User: My target is subunit beta of archaeal translation initiation factor 2, and my binder is a nanobody.

Target sequence: MAEYDYDELLNRAQNEVKDPEKTQKSRFEIPKADVYKEGNVTIINNLLTIAKKFNRDPDHLIKFLADKLGTSGKKKDEKASFKGSFSQNYINNRIKEYTETYLFCYECKSPDTRFVKVDDVKMLKCDACGARKSLQSVTK

Starting nanobody: QLQLVESGGGLVQAGGSLRLSCTASGSFNPVGWFRQGPGKEREFVAYISPITGRQYYADSVKGRFTISRDNAKNTLYLQMNSLKSEDTAVYYCAAQPSPDYYEEVWGKGTRVTVSS

Structure prediction before any mutation:
């Protein structure tokens, strides 16, 4: 069904398409940025809400986005502004990159993670599976 | 300064029930319960993810304890059912003060004594 060898898809057929149990297959939905452009400035109206959804510091997310966009960014009220004109899709893809780098567990892909420091090494710790990943090699 | 206040502990008969509360003020977001029994090290009891709301439990309490949170009151709860003498402990609420803090902050604890 999903794959690419359709004989195999027919064998797996829709008979197996009943995955709704479903809380364990919890689907974490990455919020979409609400982007507004004004002149040569791009504003993300809901940036702080997005950071709060991730349980992350909005300044950390803003710095990541500014770096990826090749520009400067700052907080303004509940929003973030970035010099330059960037599409909503482009910004959403950068936010997805943020989640893959700093939110999702590298082992089990759970978003239930937090930053910890072990022996002065900053790490991403997964509360679902217990895995730890050094962020020093990832952030540089 | 005390930013986390646990309550609801007490004396209860085995098989009974008790509900603990933890109210946080300021920027603290209480997310977990730990306990320390007599002569034991502090151990994990329950956690509720601030990201997904998914609940995690120690094996010794699964099926008996339920963690929950009231975000409007910034209050964390632990419903403890089918209590056993082994559940006798001081129960601590835990929070991270902000996402960049690496260590948890603890309340004073509330004592639970389960009599047989």
């Amino acid at each position: 069904m999903a794959e690419y060898d359709y004989d195999e898809l027919l064998n797996r057929a829709q008979n197996e398409v009943k995955d709704p149990e479903k809380t364990q297959k919890s689907r974490f939905e990455i919020p979409k940025a609400d982007v507004y452009k004004e002149g040569n400035v791009t504003i993300i109206n809901n940036l702080l809400t997005i950071a709060k959804k991730f349980n992350r510091d909005p300044d950390h997310l803003i710095k990541f986005l500014a770096d990826k966009l090749g520009t400067s960014g700052k907080k303004k009220d509940e929003k973030a502004s970035f010099k330059g004109s960037f599409s909503q899709n482009y910004i959403n893809n950068r936010i997805k990159e943020y989640t893959e780098t700093y939110l999702f567990c590298y082992e089990c892909k759970s978003p239930d993670t937090r930053f910890v420091k072990v022996d002065d090494v900053k790490m991403l710790k997964c509360d679902a599976c217990g895995a730890r990943k050094s962020l020093q090699s990832v952030t540089k | 300064q005390l930013q986390l206040v646990e309550s609801g502990g007490g004396l209860v008969q085995a098989g009974g029930s008790l509900r603990l509360s933890c109210t946080a003020s300021g920027s603290f977001n209480p997310v977990g319960w730990f306990r320390q029994g007599p002569g034991k090290e502090r151990e994990f009891v329950a956690y509720i993810s601030p990201i997904t709301g998914r609940q995690y439990y120690a094996d010794s309490v699964k099926g008996r304890f339920t963690i929950s949170r009231d975000n409007a009151k910034n209050t964390l709860y632990l419903q403890m059912n089918s209590l056993k003498s082994e559940d006798t402990a001081v129960y601590y609420c835990a929070a991270q003060p902000s996402p960049d803090y690496y260590e948890e902050v603890w309340g004073k604890g509330t004592r639970v004594t389960v009599s047989s």

Where is the site?

Expert: It spans the target's F28, the stretch from K53 to D57, and strands and loops between S110 and A128, with helical residues such as L135 alongside. Numbering is sequential along each chain, with no antibody scheme. All structures and outcomes here are computed, and none has been verified experimentally.

User: In the binder, P50 of CDR2 rests on target N55, and D100 of CDR3 lies against target D57. Does P50→Q/D100→G compromise binding?

Expert: No, it is a predicted improvement, so this candidate becomes the template, the design that further replacements build on. The pose shifts: Q50 still meets N55, G100 grazes the target around D57, and binder T52 leaves target P111. Removing a negative charge beside D57 plausibly relieves repulsion, but neither replacement can be credited separately.

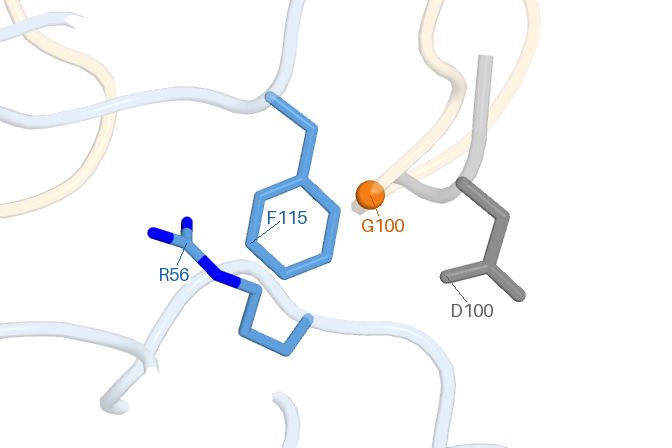
D100→G near target R56 and F115, with the old binder laid onto the new pose, the old side chain gray, the new residue orange and the target blue. Only one of the repeated predictions is pictured each time, with dashes for its possible hydrogen bonds; only those that persist from model to model count as bonds in the text.

User: At the end of CDR2, Q55 has no steady partner, while Y56 hydrogen-bonds to target D112 and touches D127 and A128. Is Q55→L/Y56→M worth making?

Expert: Probably not; predicted binding falls sharply. The binder moves toward the target's N-terminal region, where M56 meets Q14 and V17 and L55 brushes E21. Methionine lacks tyrosine's ring and hydroxyl, which may release the hold on D112, though L55 could contribute.

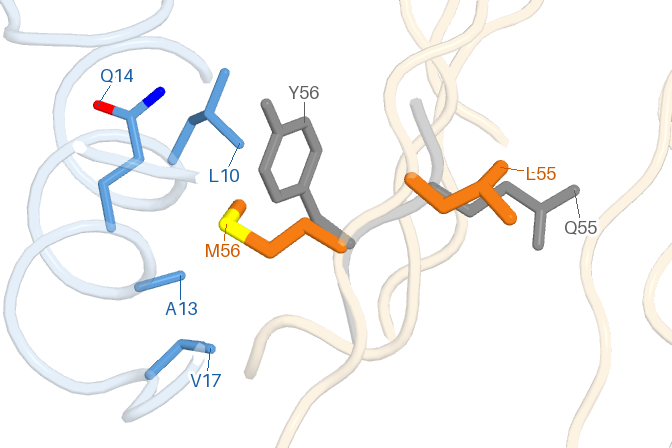
Q55→L/Y56→M with target L10, A13, Q14 and V17, the old binder overlaid on the new pose.

User: P99 in CDR3 sits against target N55 and R56. Does P99→A bind less or more avidly than the template?

Expert: Less avidly, by prediction. The pose shifts and A99 lies against target D57 instead. Proline's rigid ring probably both shapes the loop and supplies the contact surface.

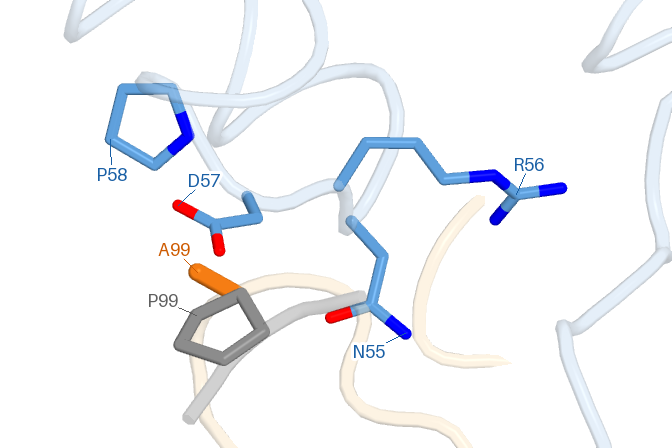
P99→A with target N55, R56, D57 and P58.

User: Binder T52 hydrogen-bonds to target D112, and Y102 in CDR3 covers target F115, V116 and K122. Does T52→K/Y102→M weaken or strengthen the association?

Expert: It is predicted to weaken it greatly. No reliable placement of the binder emerges, so there are no new contacts to read, and either replacement could be responsible.

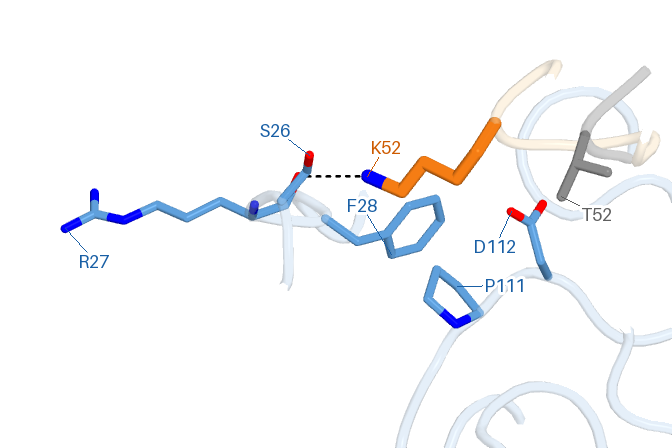
T52→K with target R27, F28, P111 and D112.

User: Returning to binder P99 and its contacts with target N55 and R56, does P99→Q compromise binding?

Expert: Yes, predicted binding suffers. The binder shifts, and Q99 only skims target D57. A longer, flexible side chain apparently cannot stand in for the ring.

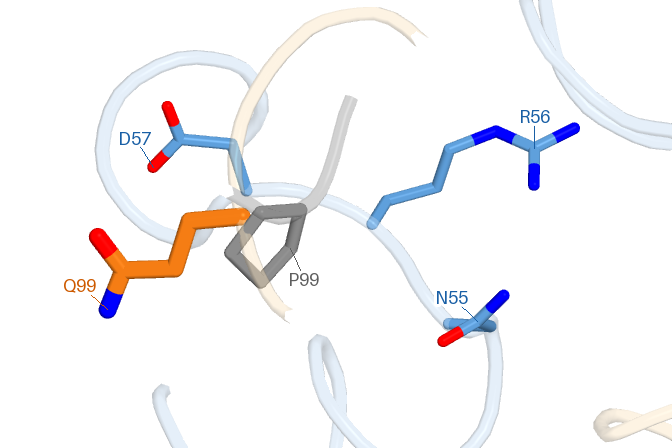
P99→Q with target N55, R56 and D57.

User: Is P99→E worth trying at that same spot beside target N55 and R56?

Expert: Probably not; binding is expected to fall. E99 brings a negative charge near target D57, although binder E103 gains contact with target K117. Repulsion may add to the cost, but neutral replacements lose too, so the missing proline is the likelier common cause.

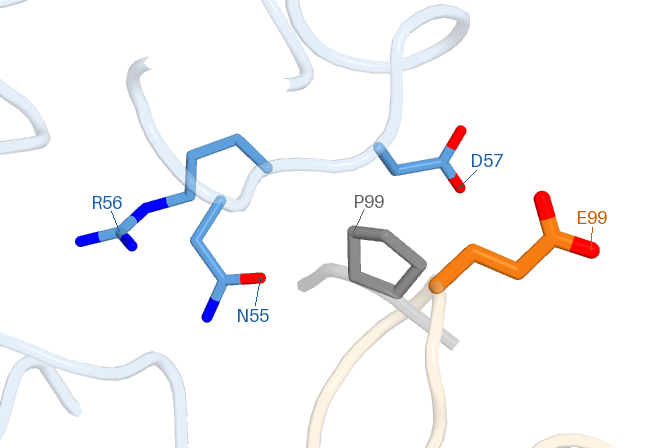
P99→E with target N55, R56 and D57.

User: P99→S/Y102→R changes both that proline and the tyrosine lying on target F115, V116 and K122. Does this candidate bind less or more avidly?

Expert: Far less avidly, as modelled. S99 touches target D57, R102 finds no lasting partner, and the binder reorients, putting its framework against target Y6, L9 and L10. Losing both rings probably unseats CDR3, though their shares cannot be separated.

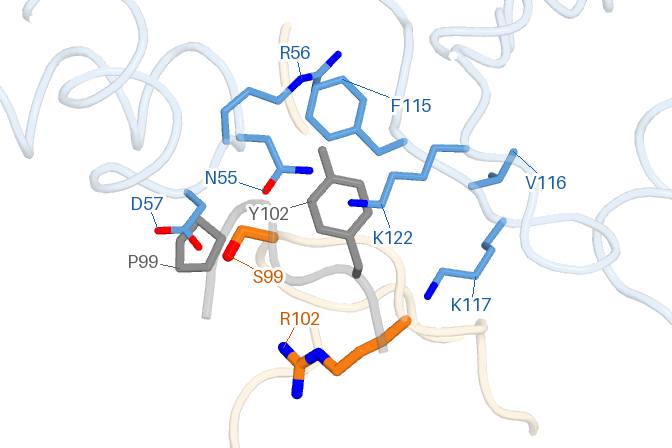
P99→S/Y102→R with target N55 to D57, F115 to K117, and K122.

User: I51 in CDR2 nestles among target F28, F54, N55 and P111. Does I51→H weaken or strengthen the association?

Expert: It weakens it severely in the prediction, leaving no trustworthy pose. This largely nonpolar pocket probably suits a branched hydrocarbon better than a polar ring.

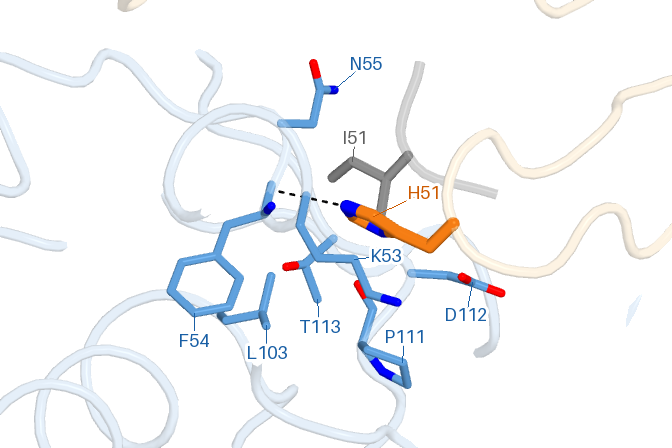
I51→H with target F54, N55, L103 and P111.

User: Does T52→K alone, replacing the threonine that bonds to target D112, compromise binding?

Expert: Yes, the predicted loss is large, and the binder cannot be placed with confidence. This replacement is enough to account for the failure of T52→K/Y102→M, leaving the methionine's effect unknown. Lysine might seem a natural partner for aspartate, but D112 appears to need a short hydroxyl-bearing neighbor here.

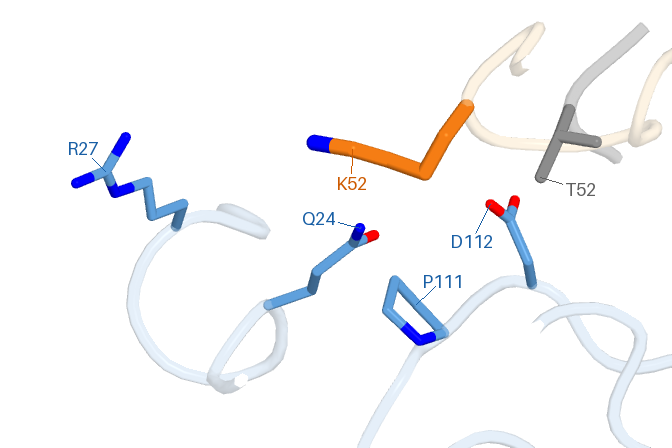
T52→K with target Q24, R27, P111 and D112.

User: Y101 in CDR3 only grazes target F115. Is Y101→S worth it?

Expert: Probably, yes. A gain in binding is predicted, and this candidate becomes the template. S101 touches F115 just as lightly, so the contacts do not explain the gain.

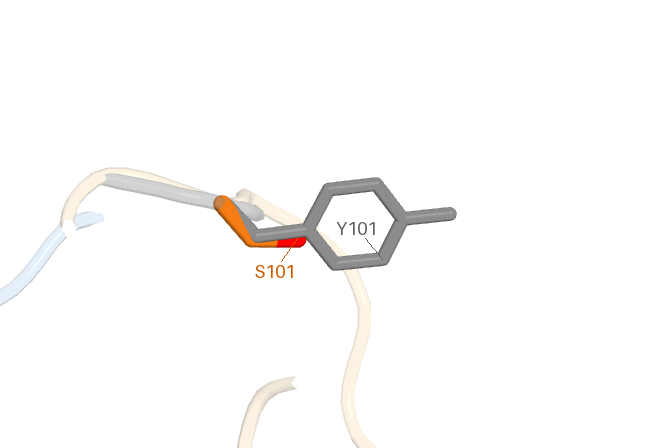
Y101→S, with no target residue close enough to be drawn.

User: Binder Y47, just before CDR2, hydrogen-bonds to target K125 and leans on D127. Does Y47→F bind less or more avidly?

Expert: More avidly, by prediction, and F47 joins the template. The ring keeps its contact with D127 while the hydrogen bond disappears. The hydroxyl seems dispensable, though the contacts do not show why removing it helps.

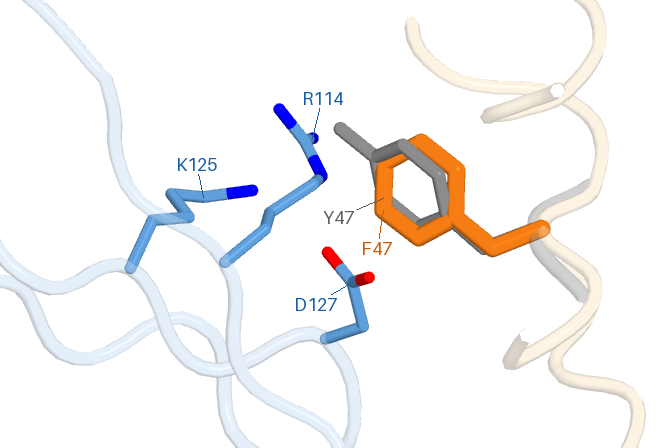
Y47→F with target R114, K125 and D127.

User: V31 in CDR1 touches target R114, and binder Y102 now covers target F115, V116, K117, K122 and L135. Does V31→D/Y102→L weaken or strengthen the association?

Expert: It is computed to weaken it greatly. In a shifted pose, D31 hardly reaches R114, and L102 loses K122 and L135. The template's salt bridge from binder E104 to R114 also goes, as does a backbone hydrogen bond between binder G100 and target N55. Reduced nonpolar contact may unsettle CDR3, but neither replacement can be singled out.

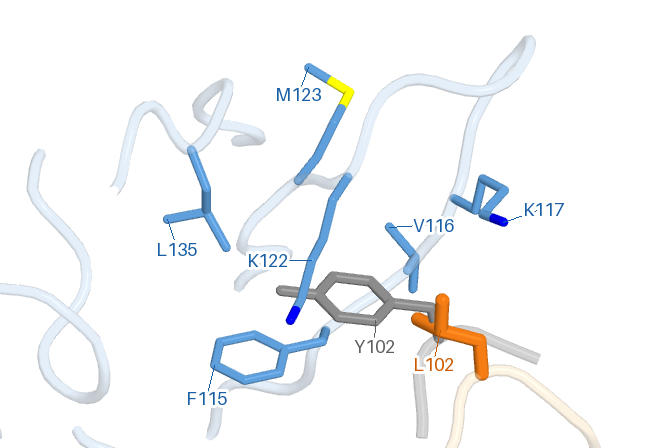
Y102→L with target F115, V116, K117, K122 and L135.

User: Binder I51 occupies the pocket by target F28 and F54, while binder S101 brushes target F115. Does I51→F/S101→L compromise binding?

Expert: Yes, predicted binding drops steeply, with no dependable pose. Phenylalanine may be too bulky for the pocket, although the leucine could also be at fault.

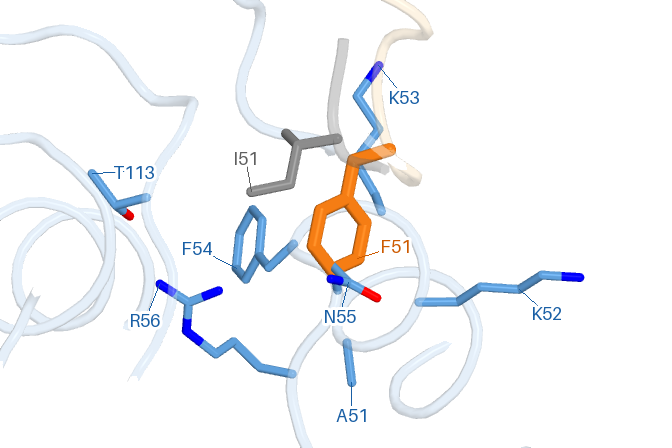
I51→F with target K53, F54, N55 and T113, the candidate laid onto the template's pose.

User: Is Y102→F worth making, given the tyrosine's spread over target F115 to K117, K122 and L135?

Expert: Not for binding; essentially no change is expected, so the template keeps Y102. F102 retains those contacts and adds a backbone hydrogen bond with K117. The aromatic ring, rather than its hydroxyl, seems to do the work.

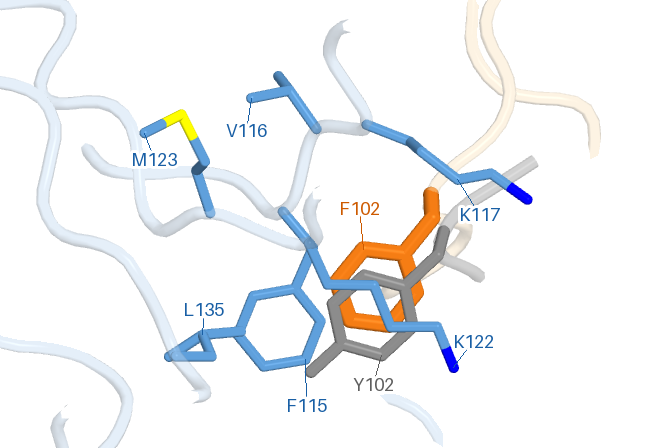
Y102→F with target F115, V116, K117, K122 and L135.

User: N29 in CDR1 makes only glancing contact with target N55. Does N29→D bind less or more avidly?

Expert: Less avidly, as modelled. D29 has no steady partner. Binder Q96 trades its hydrogen bond to the target's F115 backbone for one to N55, and target R114 swaps contact with binder V31 for binder F47. The cost may come indirectly, through this rearrangement.

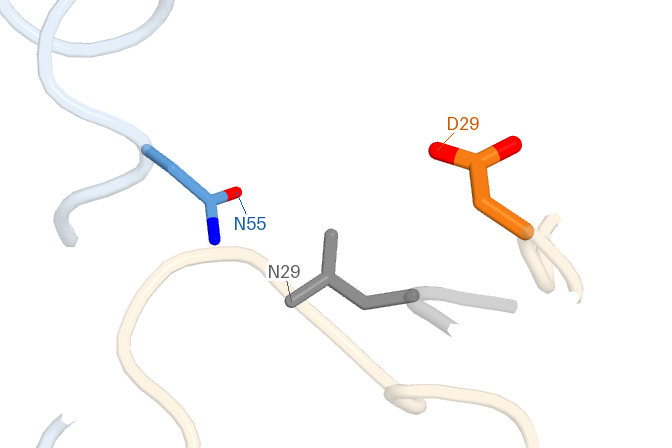
N29→D with target N55.

User: Back at binder I51, among target F28, F54, N55 and P111, does I51→N weaken or strengthen the association?

Expert: The predicted association is much weaker. N51 hydrogen-bonds to the backbone of P111 but gives up isoleucine's packing. As with histidine, a polar group seems a poor substitute for filling this pocket.

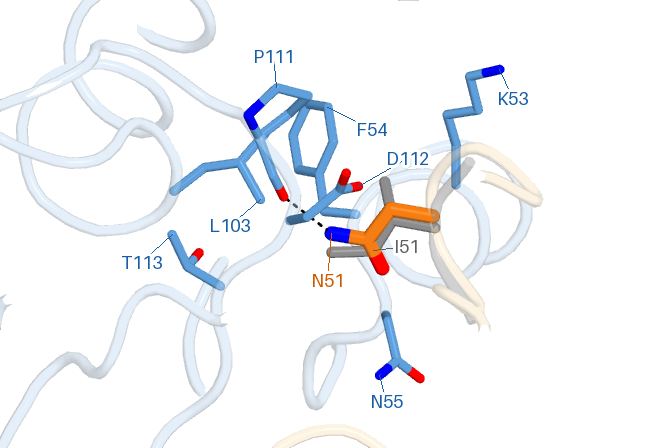
I51→N with target F54, N55, L103 and P111.

User: S49 in CDR2 sits against target D112 and hydrogen-bonds to it. Does S49→T compromise binding?

Expert: Yes, heavily, according to the prediction. T49 keeps that bond and also touches target D127, but the pose shifts: binder Y56 loses D112, and binder V31 moves from target R114 to Y6. The extra methyl probably crowds the groups gathered around D112.

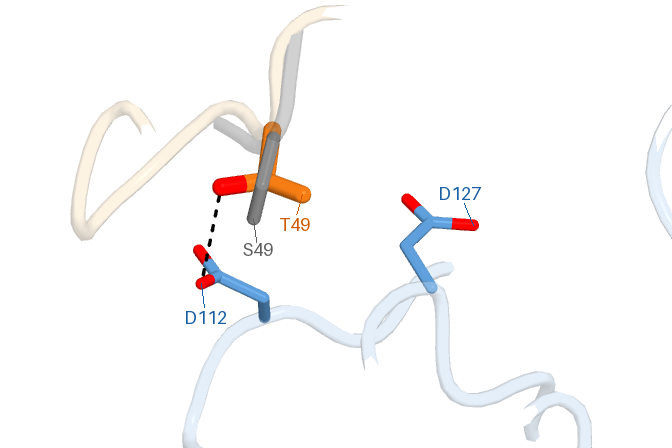
S49→T with target D112 and D127, the old binder overlaid on the new pose.

User: Which design comes out best overall?

Expert: The one carrying Y47→F/P50→Q/D100→G/Y101→S. It is predicted to bind far better than the start, with a confidently modelled interface.

Final sequence: QLQLVESGGGLVQAGGSLRLSCTASGSFNPVGWFRQGPGKEREFVAFISQITGRQYYADSVKGRFTISRDNAKNTLYLQMNSLKSEDTAVYYCAAQPSPGSYEEVWGKGTRVTVSS

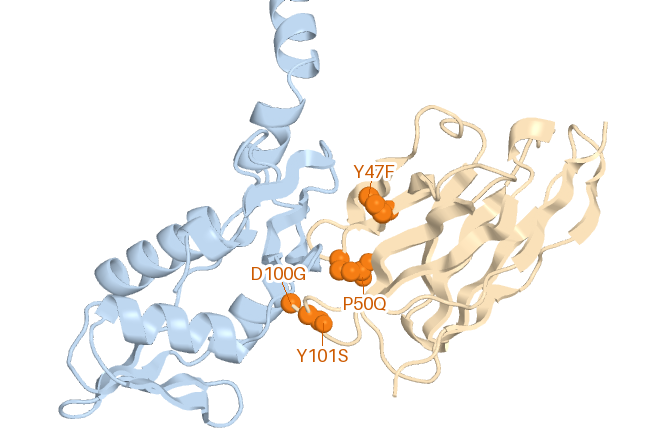
The whole final complex, with the target pale blue, the binder pale orange and the side chains that differ from the start as orange spheres.

User: What does this target want from a binder?

Expert: In and around CDR2, the predictions favor isoleucine at 51 for the target's F28, F54 and P111 pocket, and the hydroxyls of S49, T52 and Y56 around target D112. Phenylalanine suits position 47, against target D127.

In CDR3, they favor proline at 99 against target N55 and R56, serine over tyrosine at 101, and an aromatic ring at 102 across target F115 to K117. Glycine at 100 and glutamine at 50 are supported only as a pair. The best model also bonds binder Q96 to the target's F115 backbone and pairs binder E103 and E104 with target K117 and R114, though no replacement tests these.

The predictions disfavor polar residues at 51, lysine at 52, even an added methyl at 49, losing the proline at 99, and acidic side chains facing the target's N55 to D57 loop.